The target is a bacterial FMN-binding domain-containing protein, and the sequence used here may represent just one domain of it.

Target sequence: MAALATVSSAAMNDDPRESPDGPEAVRVYFTADQALARIFDHADAVEESDWIPTDRQRTEIQRRLGFLVSEAAFPVWRATRGDRDLGWAVILEEKGRFKPITCMIHVKPDRTVGQVLVMVYRESRGDGVKRQRFLKQFRSKDLDDSLRLNRDIIGLTGATLSSRAVTFAVRKALLIVDVREKGGQ

Its site centres on a loop carrying Gly66, Phe67 and Leu68, which offers exposed backbone and two hydrophobic side chains. Around it lie more polar residues, including Gln62, Arg63, Arg148, Arg151 and Arg164. The binder is a helical minibinder of 92 residues.

Starting design: NEEDEEDESLKNPGDHKIPEETQEKMLELSFQYQDIRAEVKSAKKKNPKLDKLLKKATKYFEELLELMENGEDVDEILEKWSKAIEEFQKNA

At the outset, the binder's first helix lays Leu27, Ser30 and Phe31 against target Phe67, while Phe61 of the second helix rests on target Gln62, Arg63 and Gly66. Each step makes one or more replacements in the parent sequence, meaning the best design so far, and is compared with it. All structures and outcomes here come from computation, not from laboratory measurement.

## Step 1: A38N/E62I/L64D

Binder Ala38, in the first helix, packs against target Arg148. In the second helix, Glu62 forms a salt bridge with target Arg63, and Leu64 has no stable contact.

The variant ranks lower and cannot be placed on the target with confidence. Removing a salt bridge and putting a charge in place of a leucine are both plausible costs, but the three replacements cannot be judged separately.

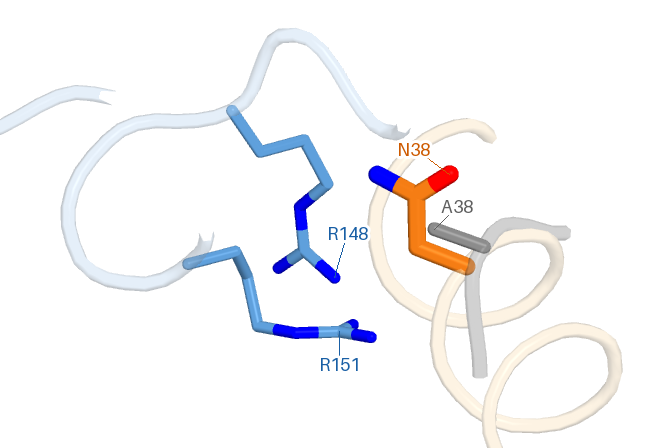
A38N beside target Arg148 and Arg151, with the old side chain in gray, the new one in orange and target residues in blue. Each close-up shows one of several predicted models, with close polar atoms joined by dashes; only those that persist from model to model count as bonds in the text.

## Step 2: E24K

This replacement reverses the charge of binder Glu24, a first-helix residue with no lasting hold on the target.

It comes out ahead in the prediction, and E24K enters the parent sequence. Lys24 makes no stable contact either. Elsewhere, binder Ser30 gains a hydrogen bond to the backbone of target Leu68, and binder Glu69 now packs on target Asp55, while binder Ser42 loses its hydrogen bond to target Arg151. The benefit appears to be indirect.

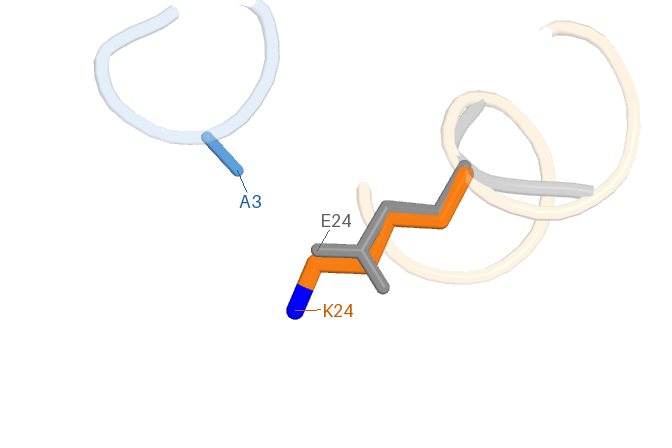
E24K, shown with target Ala3.

## Step 3: R37M

Binder Arg37, in the first helix, donates a hydrogen bond to the backbone of target Leu65 and packs on Gly66. It also lies near a like charge, target Arg148.

The replacement is predicted to be damaging, and no reliable pose emerges. Methionine removes the possible repulsion, but its side chain cannot donate a hydrogen bond. The backbone contact probably outweighs the cost of the neighbouring charge.

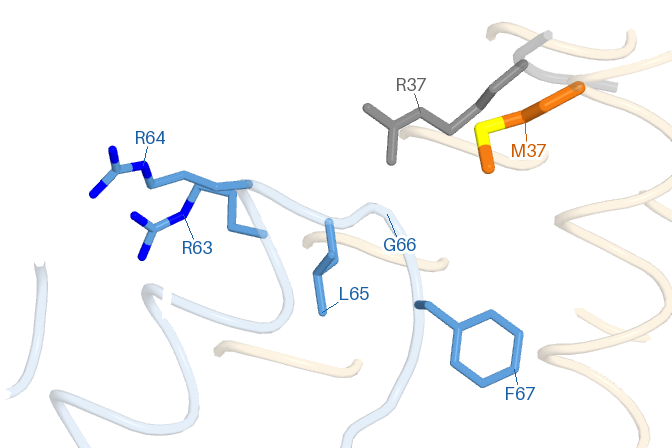
R37M next to the target stretch from Arg63 to Phe67.

## Step 4: L27V

Binder Leu27 packs from the first helix onto the ring of target Phe67.

With valine here, the design ranks lower and its placement becomes uncertain. Valine is still hydrophobic, but it is shorter and branches close to the backbone, so it may fail to reach the ring and may suit the helix less well.

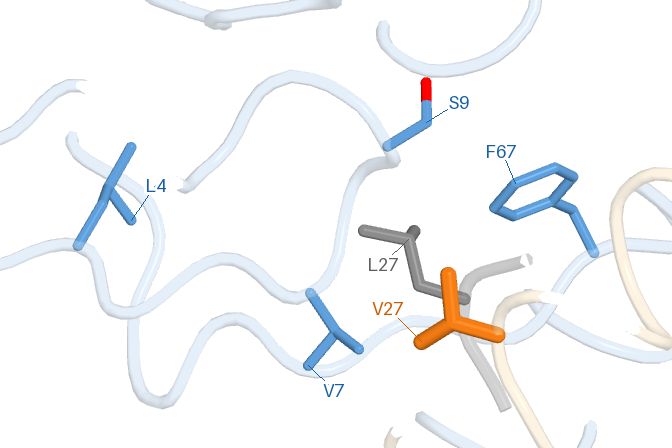
L27V with target Phe67, Leu4, Val7 and Ser9.

## Step 5: Q34T/R37M/M68I

Binder Gln34, in the first helix, packs on target Phe67, and Arg37 holds the backbone of target Leu65. From the second helix, binder Met68 touches target Leu68.

The modelled interaction gets weaker. In a shifted pose, Thr34 packs on target Gly66, Met37 only grazes the target, and Ile68 keeps the contact with target Leu68. Binder Ser30 loses its backbone hydrogen bond, and binder Asp35 its salt bridge to target Arg164, though a few contacts form elsewhere. Since R37M is unfavorable alone, it may account for the result, leaving the other two replacements unresolved.

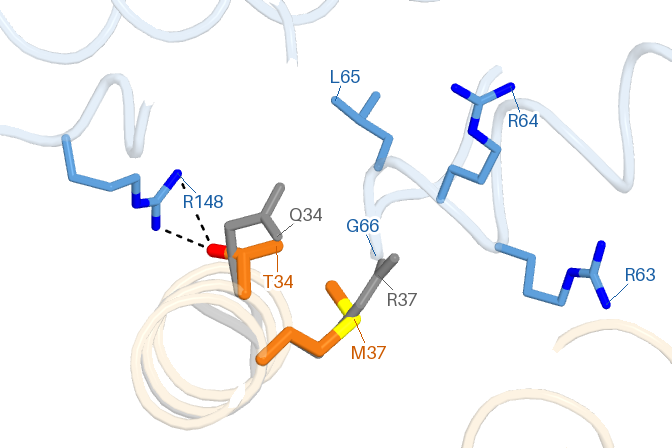
R37M and Q34T near target Arg63 to Gly66 and Arg148.

## Step 6: Q34F/A57V/E69M

Binder Gln34 lies against target Phe67. In the second helix, Ala57 has no regular partner on the target, and Glu69 packs on target Asp55.

This combination comes out behind in the prediction. Phe34 only brushes target Leu65, Phe67 and Phe168, Val57 makes no stable contact, and Met69 stays on target Asp55. An aromatic ring near two target phenylalanines looks attractive, yet it seems to pack poorly here. No single replacement can be assigned the loss.

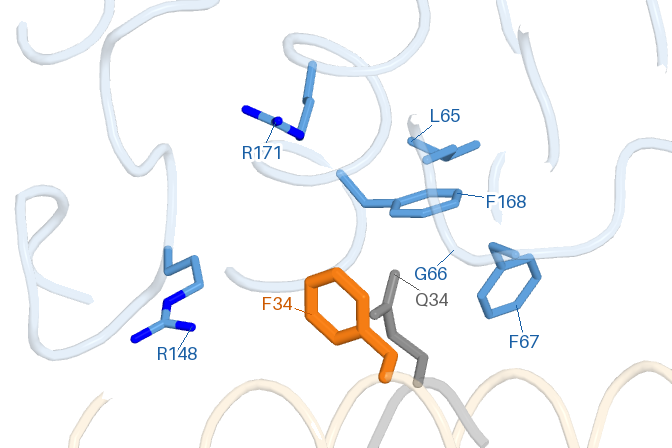
Q34F among target Leu65, Phe67, Phe168 and Arg171.

## Step 7: L10F/E69L/V74I

Binder Leu10 and Val74 both sit in loops, without persistent target contacts. Binder Glu69 rests against target Asp55, one acidic side chain beside another.

The design ranks far higher, and all three replacements join the parent sequence. Phe10 packs on target Leu68, Val69 and Ser70, Leu69 packs on target Asp55 and Arg56, and Ile74 remains off the interface. Binder Glu62 forms a salt bridge with target Arg63, while binder Arg37 and Met68 lose packing contacts.

The larger ring at position 10 may extend the buried surface, and leucine at 69 may relieve charge repulsion. The credit belongs to the set, however, especially as E69M also removes that charge in the lower-ranking variant of step 6.

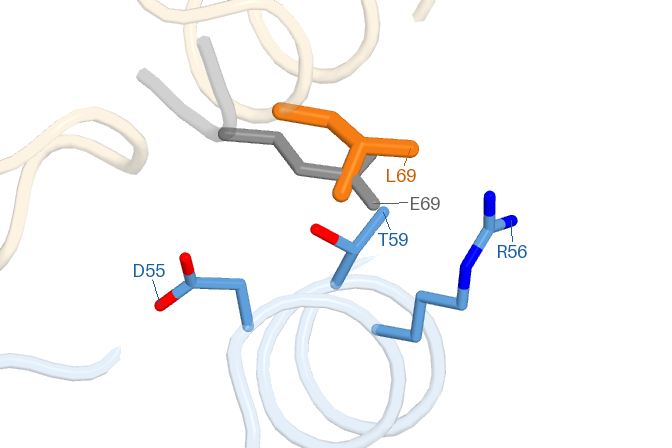
E69L facing target Asp55, Arg56 and Thr59.

## Step 8: A38L

In the current parent sequence, Ala38 of the binder's first helix no longer has a stable target contact.

Leucine here is predicted to be advantageous, so A38L is carried forward. The pose shifts, although Leu38 itself finds no steady partner on the target. Direct contacts do not explain the gain.

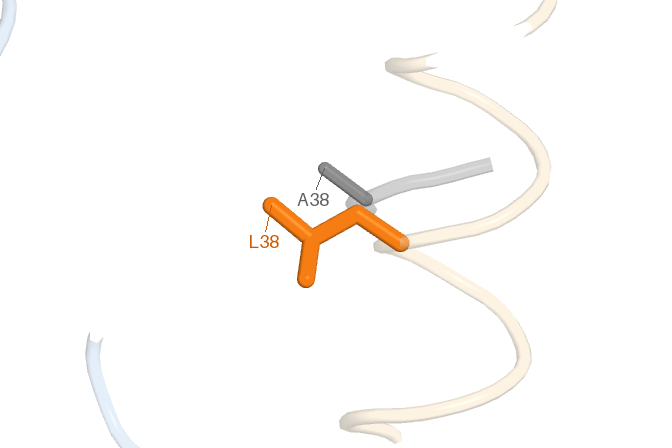
A38L, with no target residue close enough to be drawn.

## Step 9: L27K

Binder Leu27, still packed on target Phe67, is exchanged for a long, positively charged residue.

The modelled interaction gets much weaker. Lys27 keeps no stable contact, and the binder moves. Lysine's charged tip favors water, which probably makes it a poor substitute for a compact hydrophobic group against the ring.

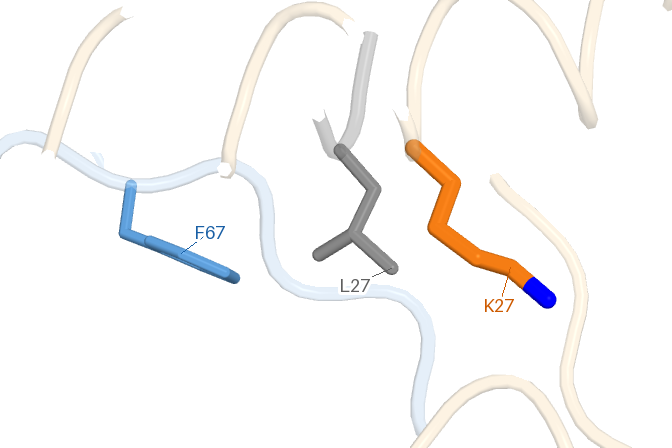
L27K beside target Phe67.

## Step 10: P13R

Binder Pro13 lies in the loop ahead of the first helix and does not consistently touch the target.

The variant ranks lower. The pose changes, and Arg13 makes only a glancing contact with target Asp55, with no salt bridge despite their opposite charges. Proline restricts the backbone, so its removal may loosen the loop that carries binder Phe10.

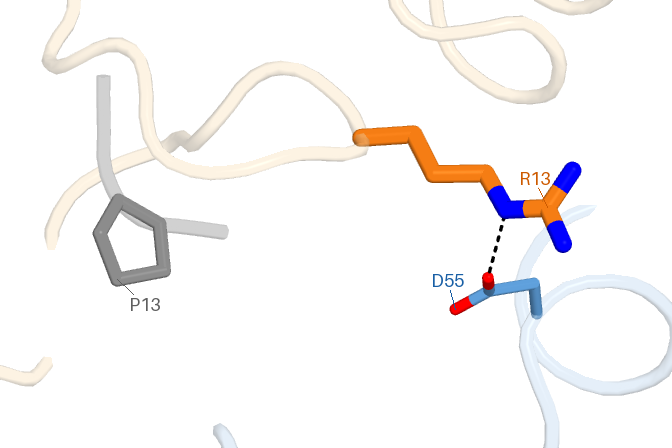
P13R near target Asp55.

## Step 11: L69F

Binder Leu69 packs from the second helix against target Asp55 and Arg56.

Phenylalanine comes out far behind in the prediction. It touches the same two residues, but the pose shifts. The rigid, bulkier ring may fit only by displacing the binder, a reminder that the same partners need not mean the same quality of packing.

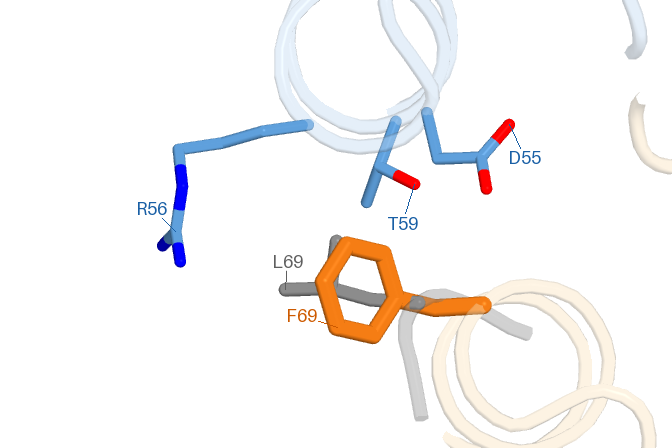
L69F against target Asp55, Arg56 and Thr59.

## Step 12: Q34F/I36F/L69M

Binder Gln34 now both packs on target Phe67 and hydrogen-bonds to target Arg164. Ile36, also in the first helix, has no stable contact, while Leu69 sits on target Asp55 and Arg56.

Together the replacements are predicted to be strongly damaging. Phe34 packs on target Phe67 and Phe168 but cannot keep the hydrogen bond. Phe36 stays off the interface, and Met69 touches target Arg56 and Thr59. The pose shifts, and binder Arg37 loses its hydrogen bond to the target backbone, which in this parent is at Gly66. The two lost polar links may outweigh the added aromatic packing, although no replacement is isolated.

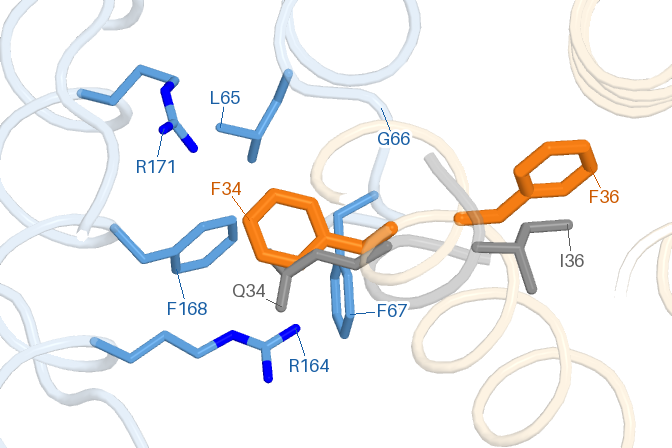
Q34F and I36F, with target Gly66, Phe67, Arg164 and Phe168.

## Step 13: F61H

Binder Phe61 reaches from the second helix across target Gln62, Gly66, Phe67 and Leu68.

With histidine, the design ranks far lower, and the prediction settles on no trustworthy pose. Histidine retains a ring, but a smaller and more polar one. The centre of the site appears to need a broad nonpolar face.

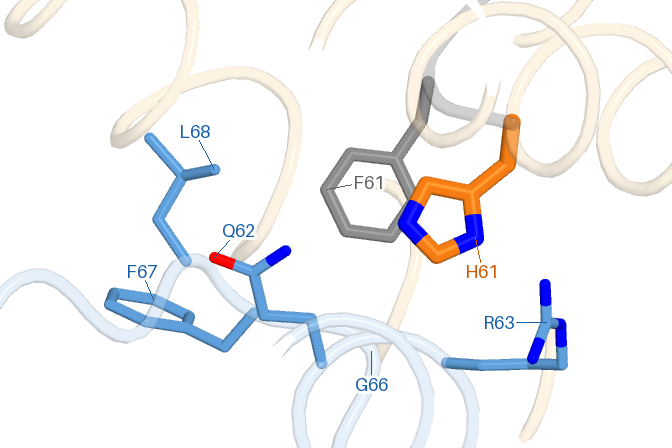
F61H over target Gln62, Arg63, Gly66, Phe67 and Leu68.

## Step 14: W81F

Binder Trp81, in the third helix, packs on target Leu68.

The modelled interaction weakens sharply. Phe81 has no stable target contact, the pose moves, and binder Arg37 again loses its hydrogen bond to the backbone of target Gly66. Tryptophan's double ring probably supplies reach that phenylalanine lacks, and may also brace the binder's helices.

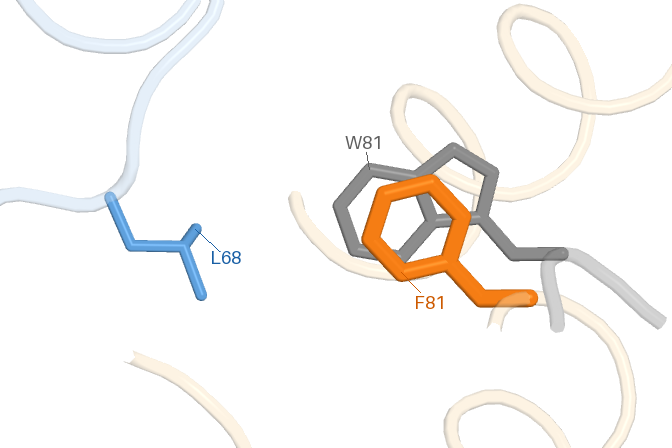
W81F with target Leu68.

## Step 15: F10I/N12H/Y33A

In the binder's loop, Phe10 now packs on target Ile52 and Ala72, and Asn12 lightly touches target Asp55. Tyr33, in the first helix, covers target Gly66.

This variant comes out well behind in the prediction. None of the three new residues holds a target contact. As the pose shifts, binder Leu64 and Trp81 lose their packing on target Leu68, while binder Met68 regains it. Removing two aromatic surfaces is a likely cause, but their shares are unknown.

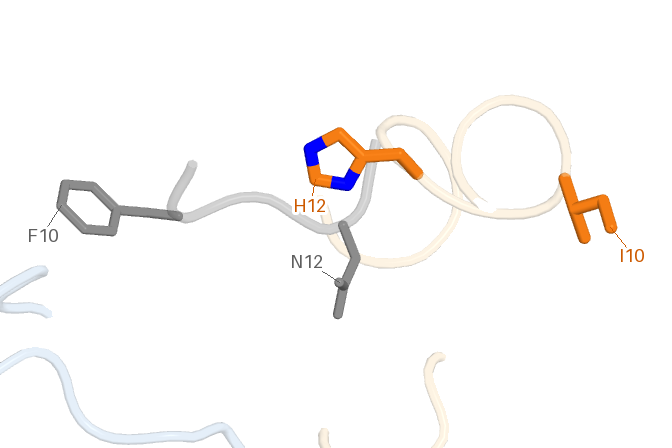
F10I and N12H, with no target residue near enough to be drawn.

## Step 16: L27F

Binder Leu27, the partner of target Phe67, is replaced by a larger, aromatic residue.

The result ranks far lower. Phe27 hardly meets target Phe67, and the pose shifts, with binder Gln34 gaining a contact to target Phe168. Since valine, lysine and phenylalanine all fall behind leucine, this position seems to depend on size and shape as well as hydrophobicity.

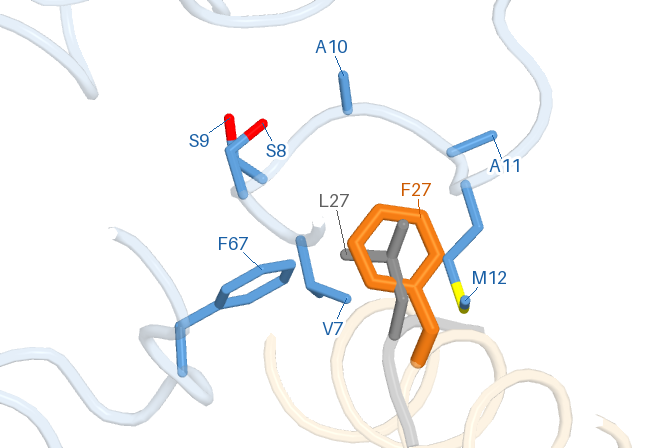
L27F with target Phe67 and the stretch from Val7 to Met12.

## The resulting design

The best design is the one from step 8, carrying L10F/E24K/A38L/E69L/V74I. It ranks far higher than the starting design, and its interface is predicted with confidence.

Final sequence: NEEDEEDESFKNPGDHKIPEETQKKMLELSFQYQDIRLEVKSAKKKNPKLDKLLKKATKYFEELLELMLNGEDIDEILEKWSKAIEEFQKNA

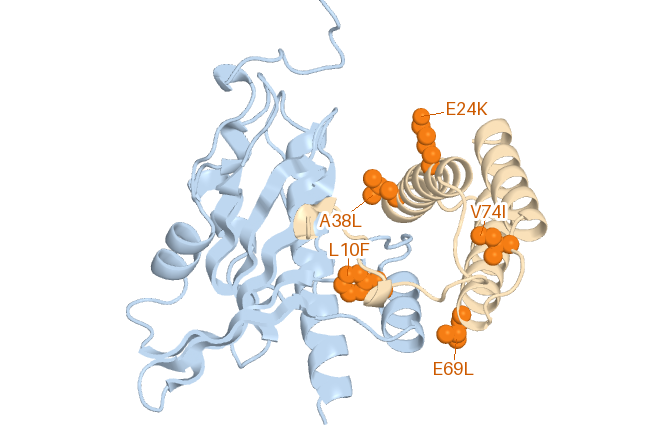
The whole final complex, with the target in pale blue, the binder in pale orange and side chains that differ from the start as orange spheres.

## What this target asks of a binder

The predictions favor closely fitted hydrophobic packing around target Phe67 and Leu68. Single replacements support leucine at binder position 27, phenylalanine at 61 and tryptophan at 81, with Met26, Phe31 and Leu64 completing the modelled patch. At the edge, leucine is preferred to phenylalanine at binder position 69, against target Asp55 and Arg56. Aromatic residues at binder positions 10 and 33 also look useful, though that evidence comes from combined replacements.

Polar groups appear to hold this packing in place. Binder Ser30 and Arg37 hydrogen-bond to the backbone of the target loop, while binder Gln34 and Asp35 engage target Arg164. Away from direct contact, the predictions favor binder Pro13, Lys24 and Leu38, for reasons the contacts leave open.

The changes they discourage are shrinking the central aromatic residues or making them polar, adding bulk at binder positions 27 and 69, putting a charge at 27, and trading the hydrogen bonds at 34 and 37 for hydrophobic side chains.